# An antibody Fv on the helical face of a Fusobacterium DUF2470 protein

The surface covered by this antibody Fv is built mainly from two helical stretches of the target, a DUF2470 domain-containing protein from Fusobacterium. Lysines and glutamates mingle there with aliphatic and aromatic side chains, and a short loop and the C-terminal tail adjoin the helices. All structures and binding effects described here are computed, and only experiment could confirm them.

Target sequence: MKEKILNHMNSEHVESIIMYAEYYGKEKNIKTAKLVDLNDEYMVIEINGNKRINVNFIKKVTIDEIKYLLVEMSKEARNVLHPKS

Starting Fv: VH: DVQLQESGPSLVKPSQTLSLTCSVTGDSITSDDWSWIRKFPGNRLEYMGYVGRRGSQFYNPSLKSRISITRDTSKNQYYLDLNSVTTEDTATYYCANYGFDYWGQGTLVTVSA VL: DIVLTQSPATLSVTPGNSVSLSCRASQSVYKNLHWYQQKSHESPRLLIKAANQRASGIPSRFSGSGSGTDFTLSINSVETEDFGMYFCQQENIDGITFGGGTKLEIK

Structure prediction before any mutation:
Amino acid sequence: MKEKILNHMNSEHVESIIMYAEYYGKEKNIKTAKLVDLNDEYMVIEINGNKRINVNFIKKVTIDEIKYLLVEMSKEARNVLHPKS
Amino acid sequence: DVQLQESGPSLVKPSQTLSLTCSVTGDSITSDDWSWIRKFPGNRLEYMGYVGRRGSQFYNPSLKSRISITRDTSKNQYYLDLNSVTTEDTATYYCANYGFDYWGQGTLVTVSA
Amino acid sequence: DIVLTQSPATLSVTPGNSVSLSCRASQSVYKNLHWYQQKSHESPRLLIKAANQRASGIPSRFSGSGSGTDFTLSINSVETEDFGMYFCQQENIDGITFGGGTKLEIK
Repeated sequence: MKEKILNHMNSEHVESIIMYAEYYGKEKNIKTAKLVDLNDEYMVIEINGNKRINVNFIKKVTIDEIKYLLVEMSKEARNVLHPKS
Repeated sequence: DVQLQESGPSLVKPSQTLSLTCSVTGDSITSDDWSWIRKFPGNRLEYMGYVGRRGSQFYNPSLKSRISITRDTSKNQYYLDLNSVTTEDTATYYCANYGFDYWGQGTLVTVSA
Repeated sequence: DIVLTQSPATLSVTPGNSVSLSCRASQSVYKNLHWYQQKSHESPRLLIKAANQRASGIPSRFSGSGSGTDFTLSINSVETEDFGMYFCQQENIDGITFGGGTKLEIK
């Protein structure tokens, strides 16, 4: 389960991973981002190949529900970081 | 106002490629992600996939070997190509943005010899 | 992978009465369950997002409830314009699926 989520996010949703680090992680100047681990409390993001941060999930969920929570978090981050013009 | 309009053939022969166009007016297609959805006889809806604002694609795994969704930003259009169709691909085809706030009117495509 | 089972397939109701439509997921979809209405010859229309949040412009007689695997769309005092198809839809990082629909028709 965890490995499938990590692989899918890194192959299909790199822009979401960047947004998690920017919005929830309060990081700047992100050129690359990779989701390296997760559990039911937080995800671990490697930024720019040299720094790892923990980003807490916005609520506690089961491991099976994490892939739904990731969609909610991506939508929230997008609305704040890239508001419609 | 954003408007979407499907266009393409209403009849396609088995084994051919079904090709549809969605024309978007009122906004640039680079500002959203754009989907194709189809409704079969009997009212079953199937999400087919999208093309993203950066040009990436997602395809429903059940269609992955046969589907291509592309775009032309200069024409503000995006496209569905579904290869090797059978009569089971007869459906009403809709274009819509990813959030499903905007839908086309739908176009019925019949696959028949 | 995610199957959404809607029941009943058809629901006949006299205007003025209230109804509940069921959507059941094959595994937990958290609260990422949305409801759509599709009237004859029209495109789908978003009614309820995230299980229980009415979309803009949707009358208060529509409400949604549930989480996890069992979800309900309720229509209090059905009006004649409410007849048509109702679909539930889920989304996660892997994609989007729809339920089979419930037809709401006049009794």

Binder residues are marked HC (heavy chain) or LC (light chain), and unmarked residues belong to the target. Numbering runs sequentially along each chain and follows no antibody scheme. Each trial makes one mutation in the best design so far, the incumbent, and is judged against it.

## CDR-L3 against the helices

The first trial is LC N92Y, and the predicted verdict on binding is much worse. LC Asn92 packs against Lys67 and Tyr68 and hydrogen-bonds to the latter. With tyrosine in its place, the complex cannot be modelled with confidence, so no new contacts can be read. A plausible inference is that a large ring does not fit where the short amide lies. The starting design remains the incumbent.

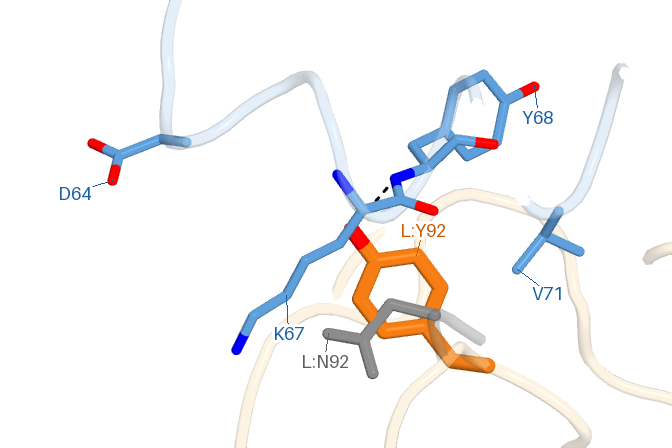
LC N92Y beside Asp64, Lys67, Tyr68 and Val71, with the old side chain in gray, the new one in orange and target residues in blue. Throughout, dashed lines are the polar contacts of just the one model drawn; a bond that most other predictions lack is treated as absent in the text.

In the case of LC E91Q, predicted binding improves. LC Glu91 rests on Val71 and forms a salt bridge with Lys75, while glutamine keeps the packing and offers the lysine a hydrogen bond. A neutral amide may be easier to bury beside a valine than a carboxylate is.

Other contacts shift too. HC Tyr50 gains a hydrogen bond to His13, and HC Arg53 settles against Glu15 and Met19, whereas LC Ser28 loses its bond to Glu65 and LC Tyr30 leaves Lys59. The benefit may therefore not be wholly local. LC E91Q is carried forward.

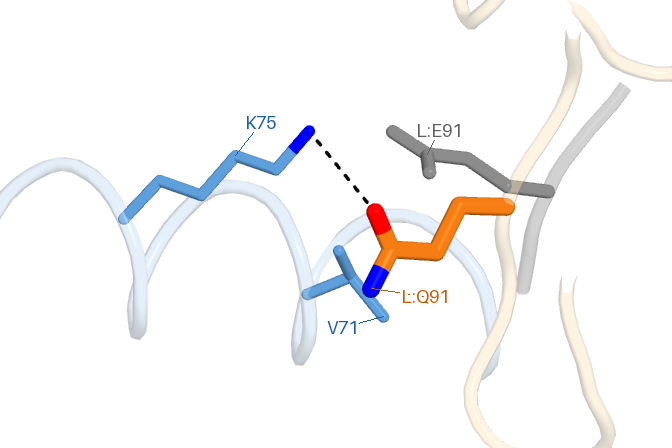
LC E91Q with the target's Val71 and Lys75.

With LC I93Y, the binder is expected to bind far less tightly. LC Ile93 reaches between the helices to touch Ile5, His8, Met9, Lys67 and Leu70. Its backbone also hydrogen-bonds to His8, His13 and the backbone of Lys67. The tyrosine variant yields no reliable binding arrangement, perhaps because its long, rigid side chain overfills this largely nonpolar recess. Isoleucine stays.

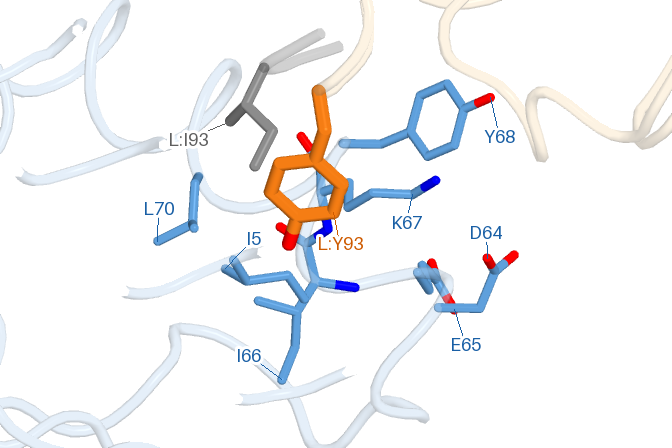
LC I93Y laid onto the earlier design's pose, among target residues including Ile5, Lys67, Tyr68 and Leu70.

## CDR-H2 and the light-chain contacts at Tyr68

Once HC R53Y is introduced, binding is expected to increase relative to the incumbent. HC Arg53 lies against Glu15 and Met19 and forms a salt bridge with Glu22, but it also brings positive charge close to Arg78. Tyrosine preserves the packing and gives up both electrostatic interactions. Relief from repulsion, with a ring well suited to methionine, seems to outweigh the lost bridge.

Elsewhere, the backbone of HC Gly55 gains a hydrogen bond to Glu15, HC Tyr50 packs against His13, and HC Val2 meets Lys84. The incumbent now carries LC E91Q + HC R53Y.

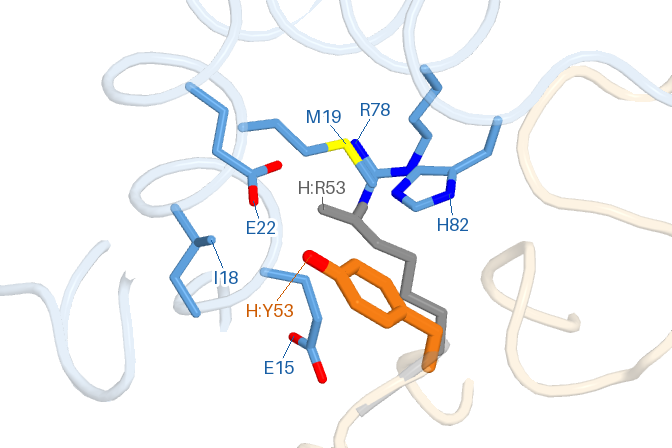
HC R53Y with target residues including Glu15, Met19, Glu22 and Arg78.

LC N92Q counts as a loss for predicted binding. Glutamine still lies against Lys67 and Tyr68, but it lacks asparagine's hydrogen bond to Tyr68, and the salt bridge from LC Asp94 to Lys67 disappears too. Since the amide chemistry is unchanged, the extra methylene probably spoils the geometry. Both larger replacements thus point to a position that suits a short side chain, and asparagine is retained.

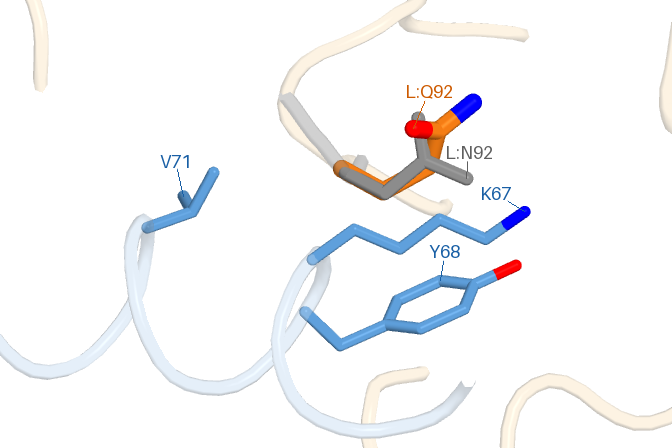
LC N92Q beside Lys67, Tyr68 and Val71.

For LC S28N, the computed verdict is that binding holds steady. Serine at this CDR-L1 position only grazes Tyr68, and asparagine does the same. Exchanging small polar groups at the rim apparently changes little, and the mutation is not adopted.

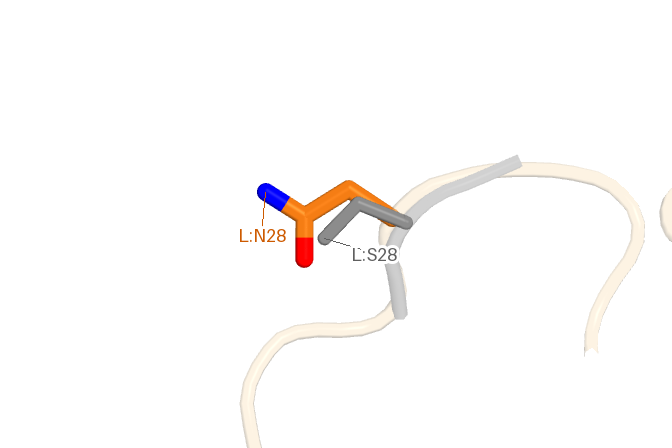
LC S28N, with no target residue near enough to be drawn.

As for HC Y53W, predicted binding is essentially unaffected. Tryptophan keeps the contact with Glu15, exchanges Met19 for Ile18, and hydrogen-bonds to Glu15 through its backbone. HC Ser56 also gains a bond to the backbone of Val14, and LC Ile93 packs against His13. These additions bring no net advantage, which suggests that either uncharged aromatic can serve on this patch. The incumbent keeps tyrosine.

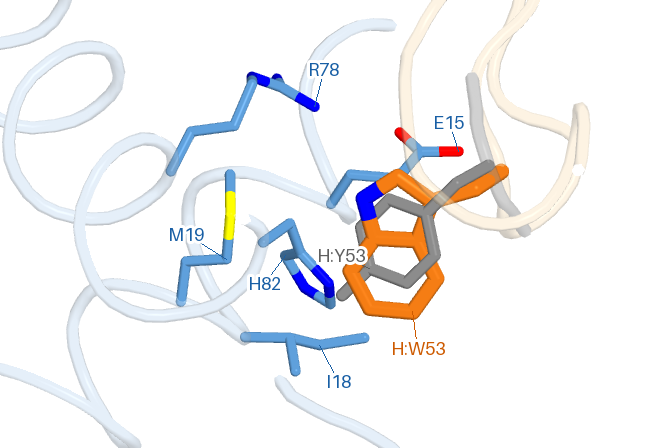
HC Y53W with Glu15, Ile18, Met19, Arg78 and His82.

With HC G55V, the binder is expected to bind less tightly. The glycine backbone hydrogen-bonds to Glu15, whereas valine makes only glancing contact with that residue. HC Tyr53 also loses Met19, and HC Arg54 loses its bond to the backbone of Lys31. Glycine can adopt backbone angles that are costly for a branched residue, so valine may distort the loop and displace its neighbours. Glycine is kept.

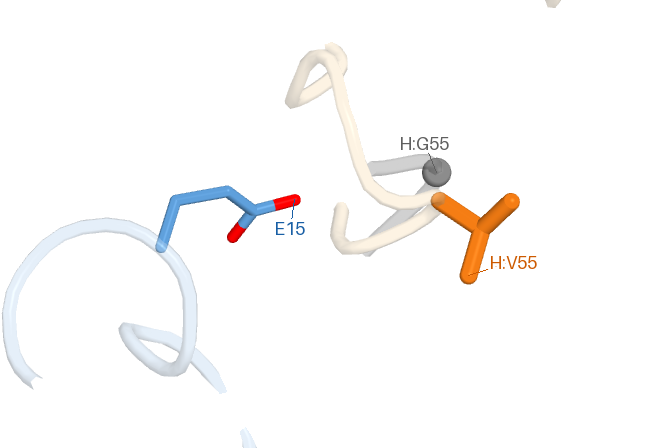
HC G55V next to the target's Glu15.

## CDR-L3 and CDR-L1 around Lys67

When LC I93L is modelled, binding is expected to fall below that of the incumbent. Leucine retains the packing against Met9, Lys67 and Leu70, along with the backbone bonds to His8 and Lys67. It picks up packing against His13 and Val71, but no longer packs against Ile5 or His8 and loses the backbone bond to His13.

The two residues are isomers, so shape probably matters here as well as hydrophobicity. That reading also fits the tyrosine result, and isoleucine again stays.

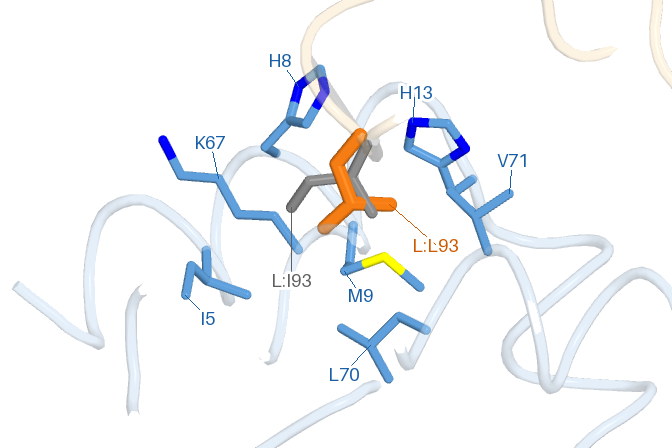
LC I93L among Ile5, His8, Met9, His13, Lys67, Leu70 and Val71.

LC Y30T amounts to a large predicted loss for binding. In the incumbent, LC Tyr30 spreads across Glu65 and Tyr68 and hydrogen-bonds to Asp64. The threonine variant has no dependable modelled position on the target. Although threonine has a hydroxyl, it probably lacks both the reach and the broad packing face of tyrosine. The mutation is dropped.

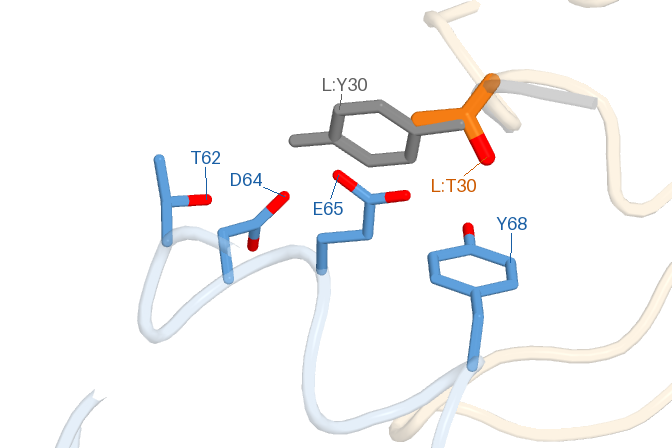
LC Y30T superimposed on the earlier design's pose, with Thr62, Asp64, Glu65 and Tyr68.

The predicted verdict on LC D94F is much improved binding. LC Asp94 makes a salt bridge with Lys67, whereas phenylalanine packs against Lys4, Ile5, His8 and Lys67. Lysine has a long hydrocarbon stem beneath its charge, and covering such stems together with Ile5 and His8 plausibly yields more than an exposed ion pair does.

In addition, LC Gln90 gains a hydrogen bond to Tyr68, and HC Asp33 no longer sits near the like-charged Glu15. LC D94F joins the incumbent.

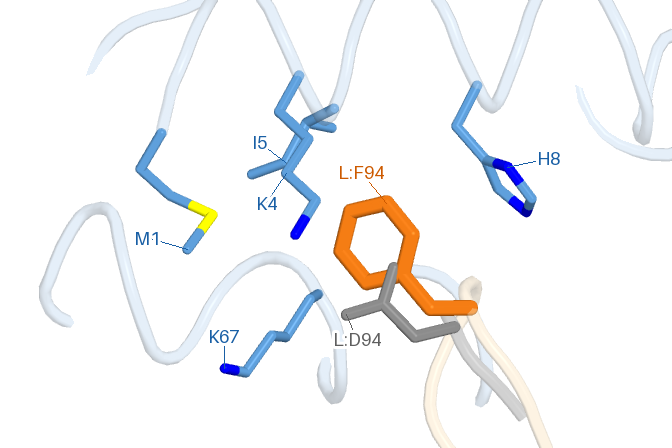
LC D94F with Met1, Lys4, Ile5, His8 and Lys67.

## The heavy chain and the target's C-terminal region

Turning to HC Y98F, predicted binding is about the same. HC Tyr98, in CDR-H3, lies against Lys75 and Arg78, while phenylalanine keeps only Lys75. HC Asp33 also returns to the vicinity of Glu15. The hydroxyl and the contact with Arg78 appear to contribute little, and the incumbent stands.

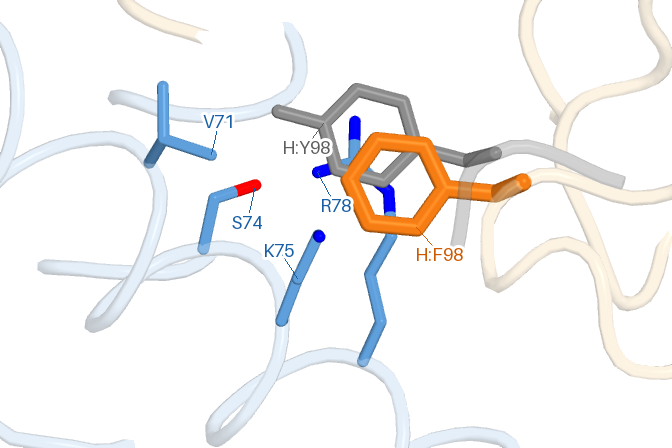
HC Y98F beside Val71, Ser74, Lys75 and Arg78.

With HC Y102W, the binder is expected to bind about as tightly as before. Either ring rests against Lys84 in the target's tail, and the variant adds a contact between HC Tyr53 and His82. A larger aromatic seems to find little more to grip on this lysine, so tyrosine remains.

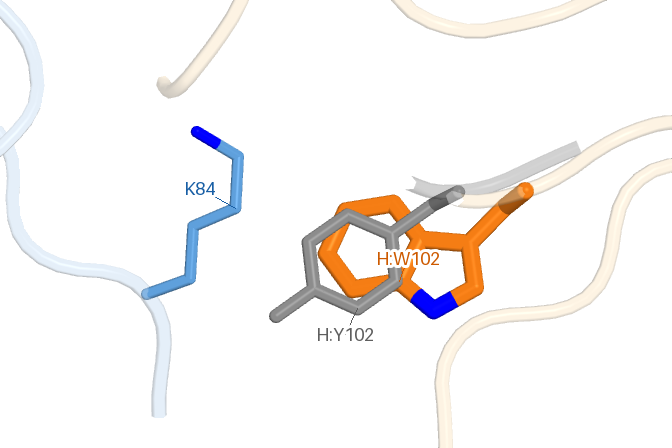
HC Y102W against the target's Lys84.

Once HC D27A is made, binding is expected to stay level with the incumbent. The CDR-H1 aspartate scarcely reaches Lys84, whereas alanine packs against it, and HC Phe58 gains contact with His13. The carboxylate has no salt bridge to lose, which may explain why removing it is harmless. The mutation is not carried forward.

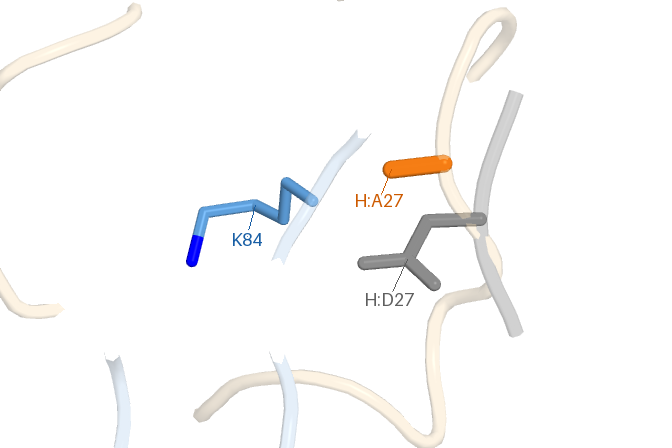
HC D27A near the target's Lys84.

HC Y98K rates as neutral for predicted binding. Lysine abandons the tyrosine's packing against Lys75 and Arg78 and merely brushes His13. HC Asp32 gains a salt bridge with Arg78, but HC Asp33 approaches Glu15, HC Val2 leaves Lys84, and LC Gln91 loses its bond to Lys75. The contacts do not readily explain why these losses cost so little. Together with the phenylalanine trial, the result suggests a tolerant position, and the incumbent is unchanged.

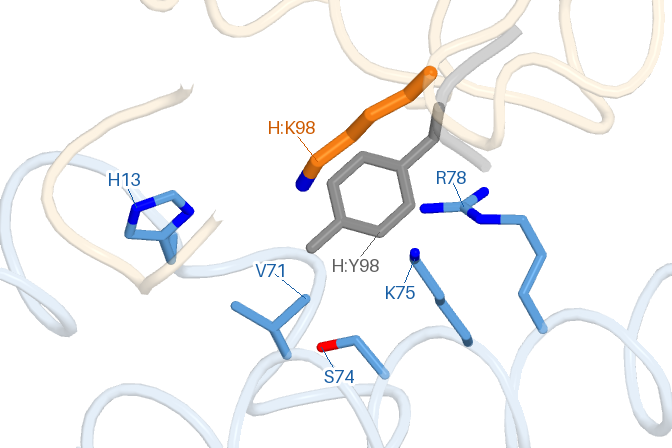
HC Y98K with His13, Val71, Ser74, Lys75 and Arg78.

## The interface as a whole

The best design is LC E91Q + HC R53Y + LC D94F. It is predicted to bind far better than the starting Fv, and its interface is modelled with confidence.

Final Fv: VH: DVQLQESGPSLVKPSQTLSLTCSVTGDSITSDDWSWIRKFPGNRLEYMGYVGYRGSQFYNPSLKSRISITRDTSKNQYYLDLNSVTTEDTATYYCANYGFDYWGQGTLVTVSA VL: DIVLTQSPATLSVTPGNSVSLSCRASQSVYKNLHWYQQKSHESPRLLIKAANQRASGIPSRFSGSGSGTDFTLSINSVETEDFGMYFCQQQNIFGITFGGGTKLEIK

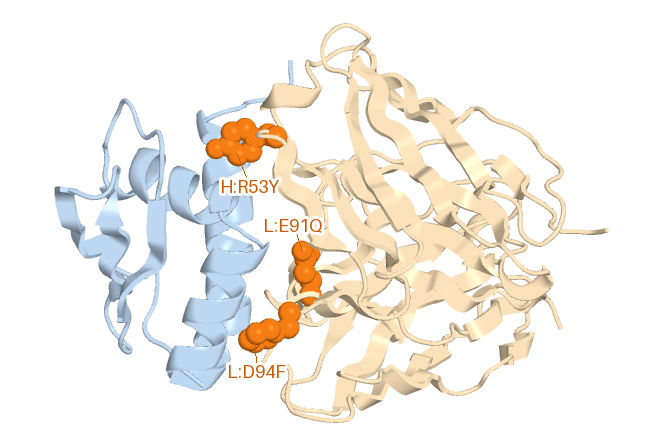
The whole final complex, with the target in pale blue, the binder in pale orange and the side chains that differ from the start as orange spheres.

The predictions favor an interface centred on CDR-L3. They call for a neutral amide at LC 91 beside Val71, a short asparagine at LC 92 bonded to Tyr68, isoleucine at LC 93 between the helices, and phenylalanine at LC 94 across Lys4, Ile5, His8 and Lys67. On one flank, LC Tyr30 covers Glu65 and Tyr68. On the other, an uncharged aromatic at HC 53 and glycine at HC 55 suit the surface around Glu15. LC 28 and HC 27, 98 and 102 tolerate the replacements tried, without predicted gain.

The models argue against enlarging LC 92, reshaping LC 93, shrinking LC 30 or placing a branched side chain at HC 55. They also caution against answering every target charge with its opposite. Some salt bridges persist in the final complex, such as HC Asp33 with Arg78, yet each predicted improvement replaces a salt-bridging residue with a neutral one that packs against the target.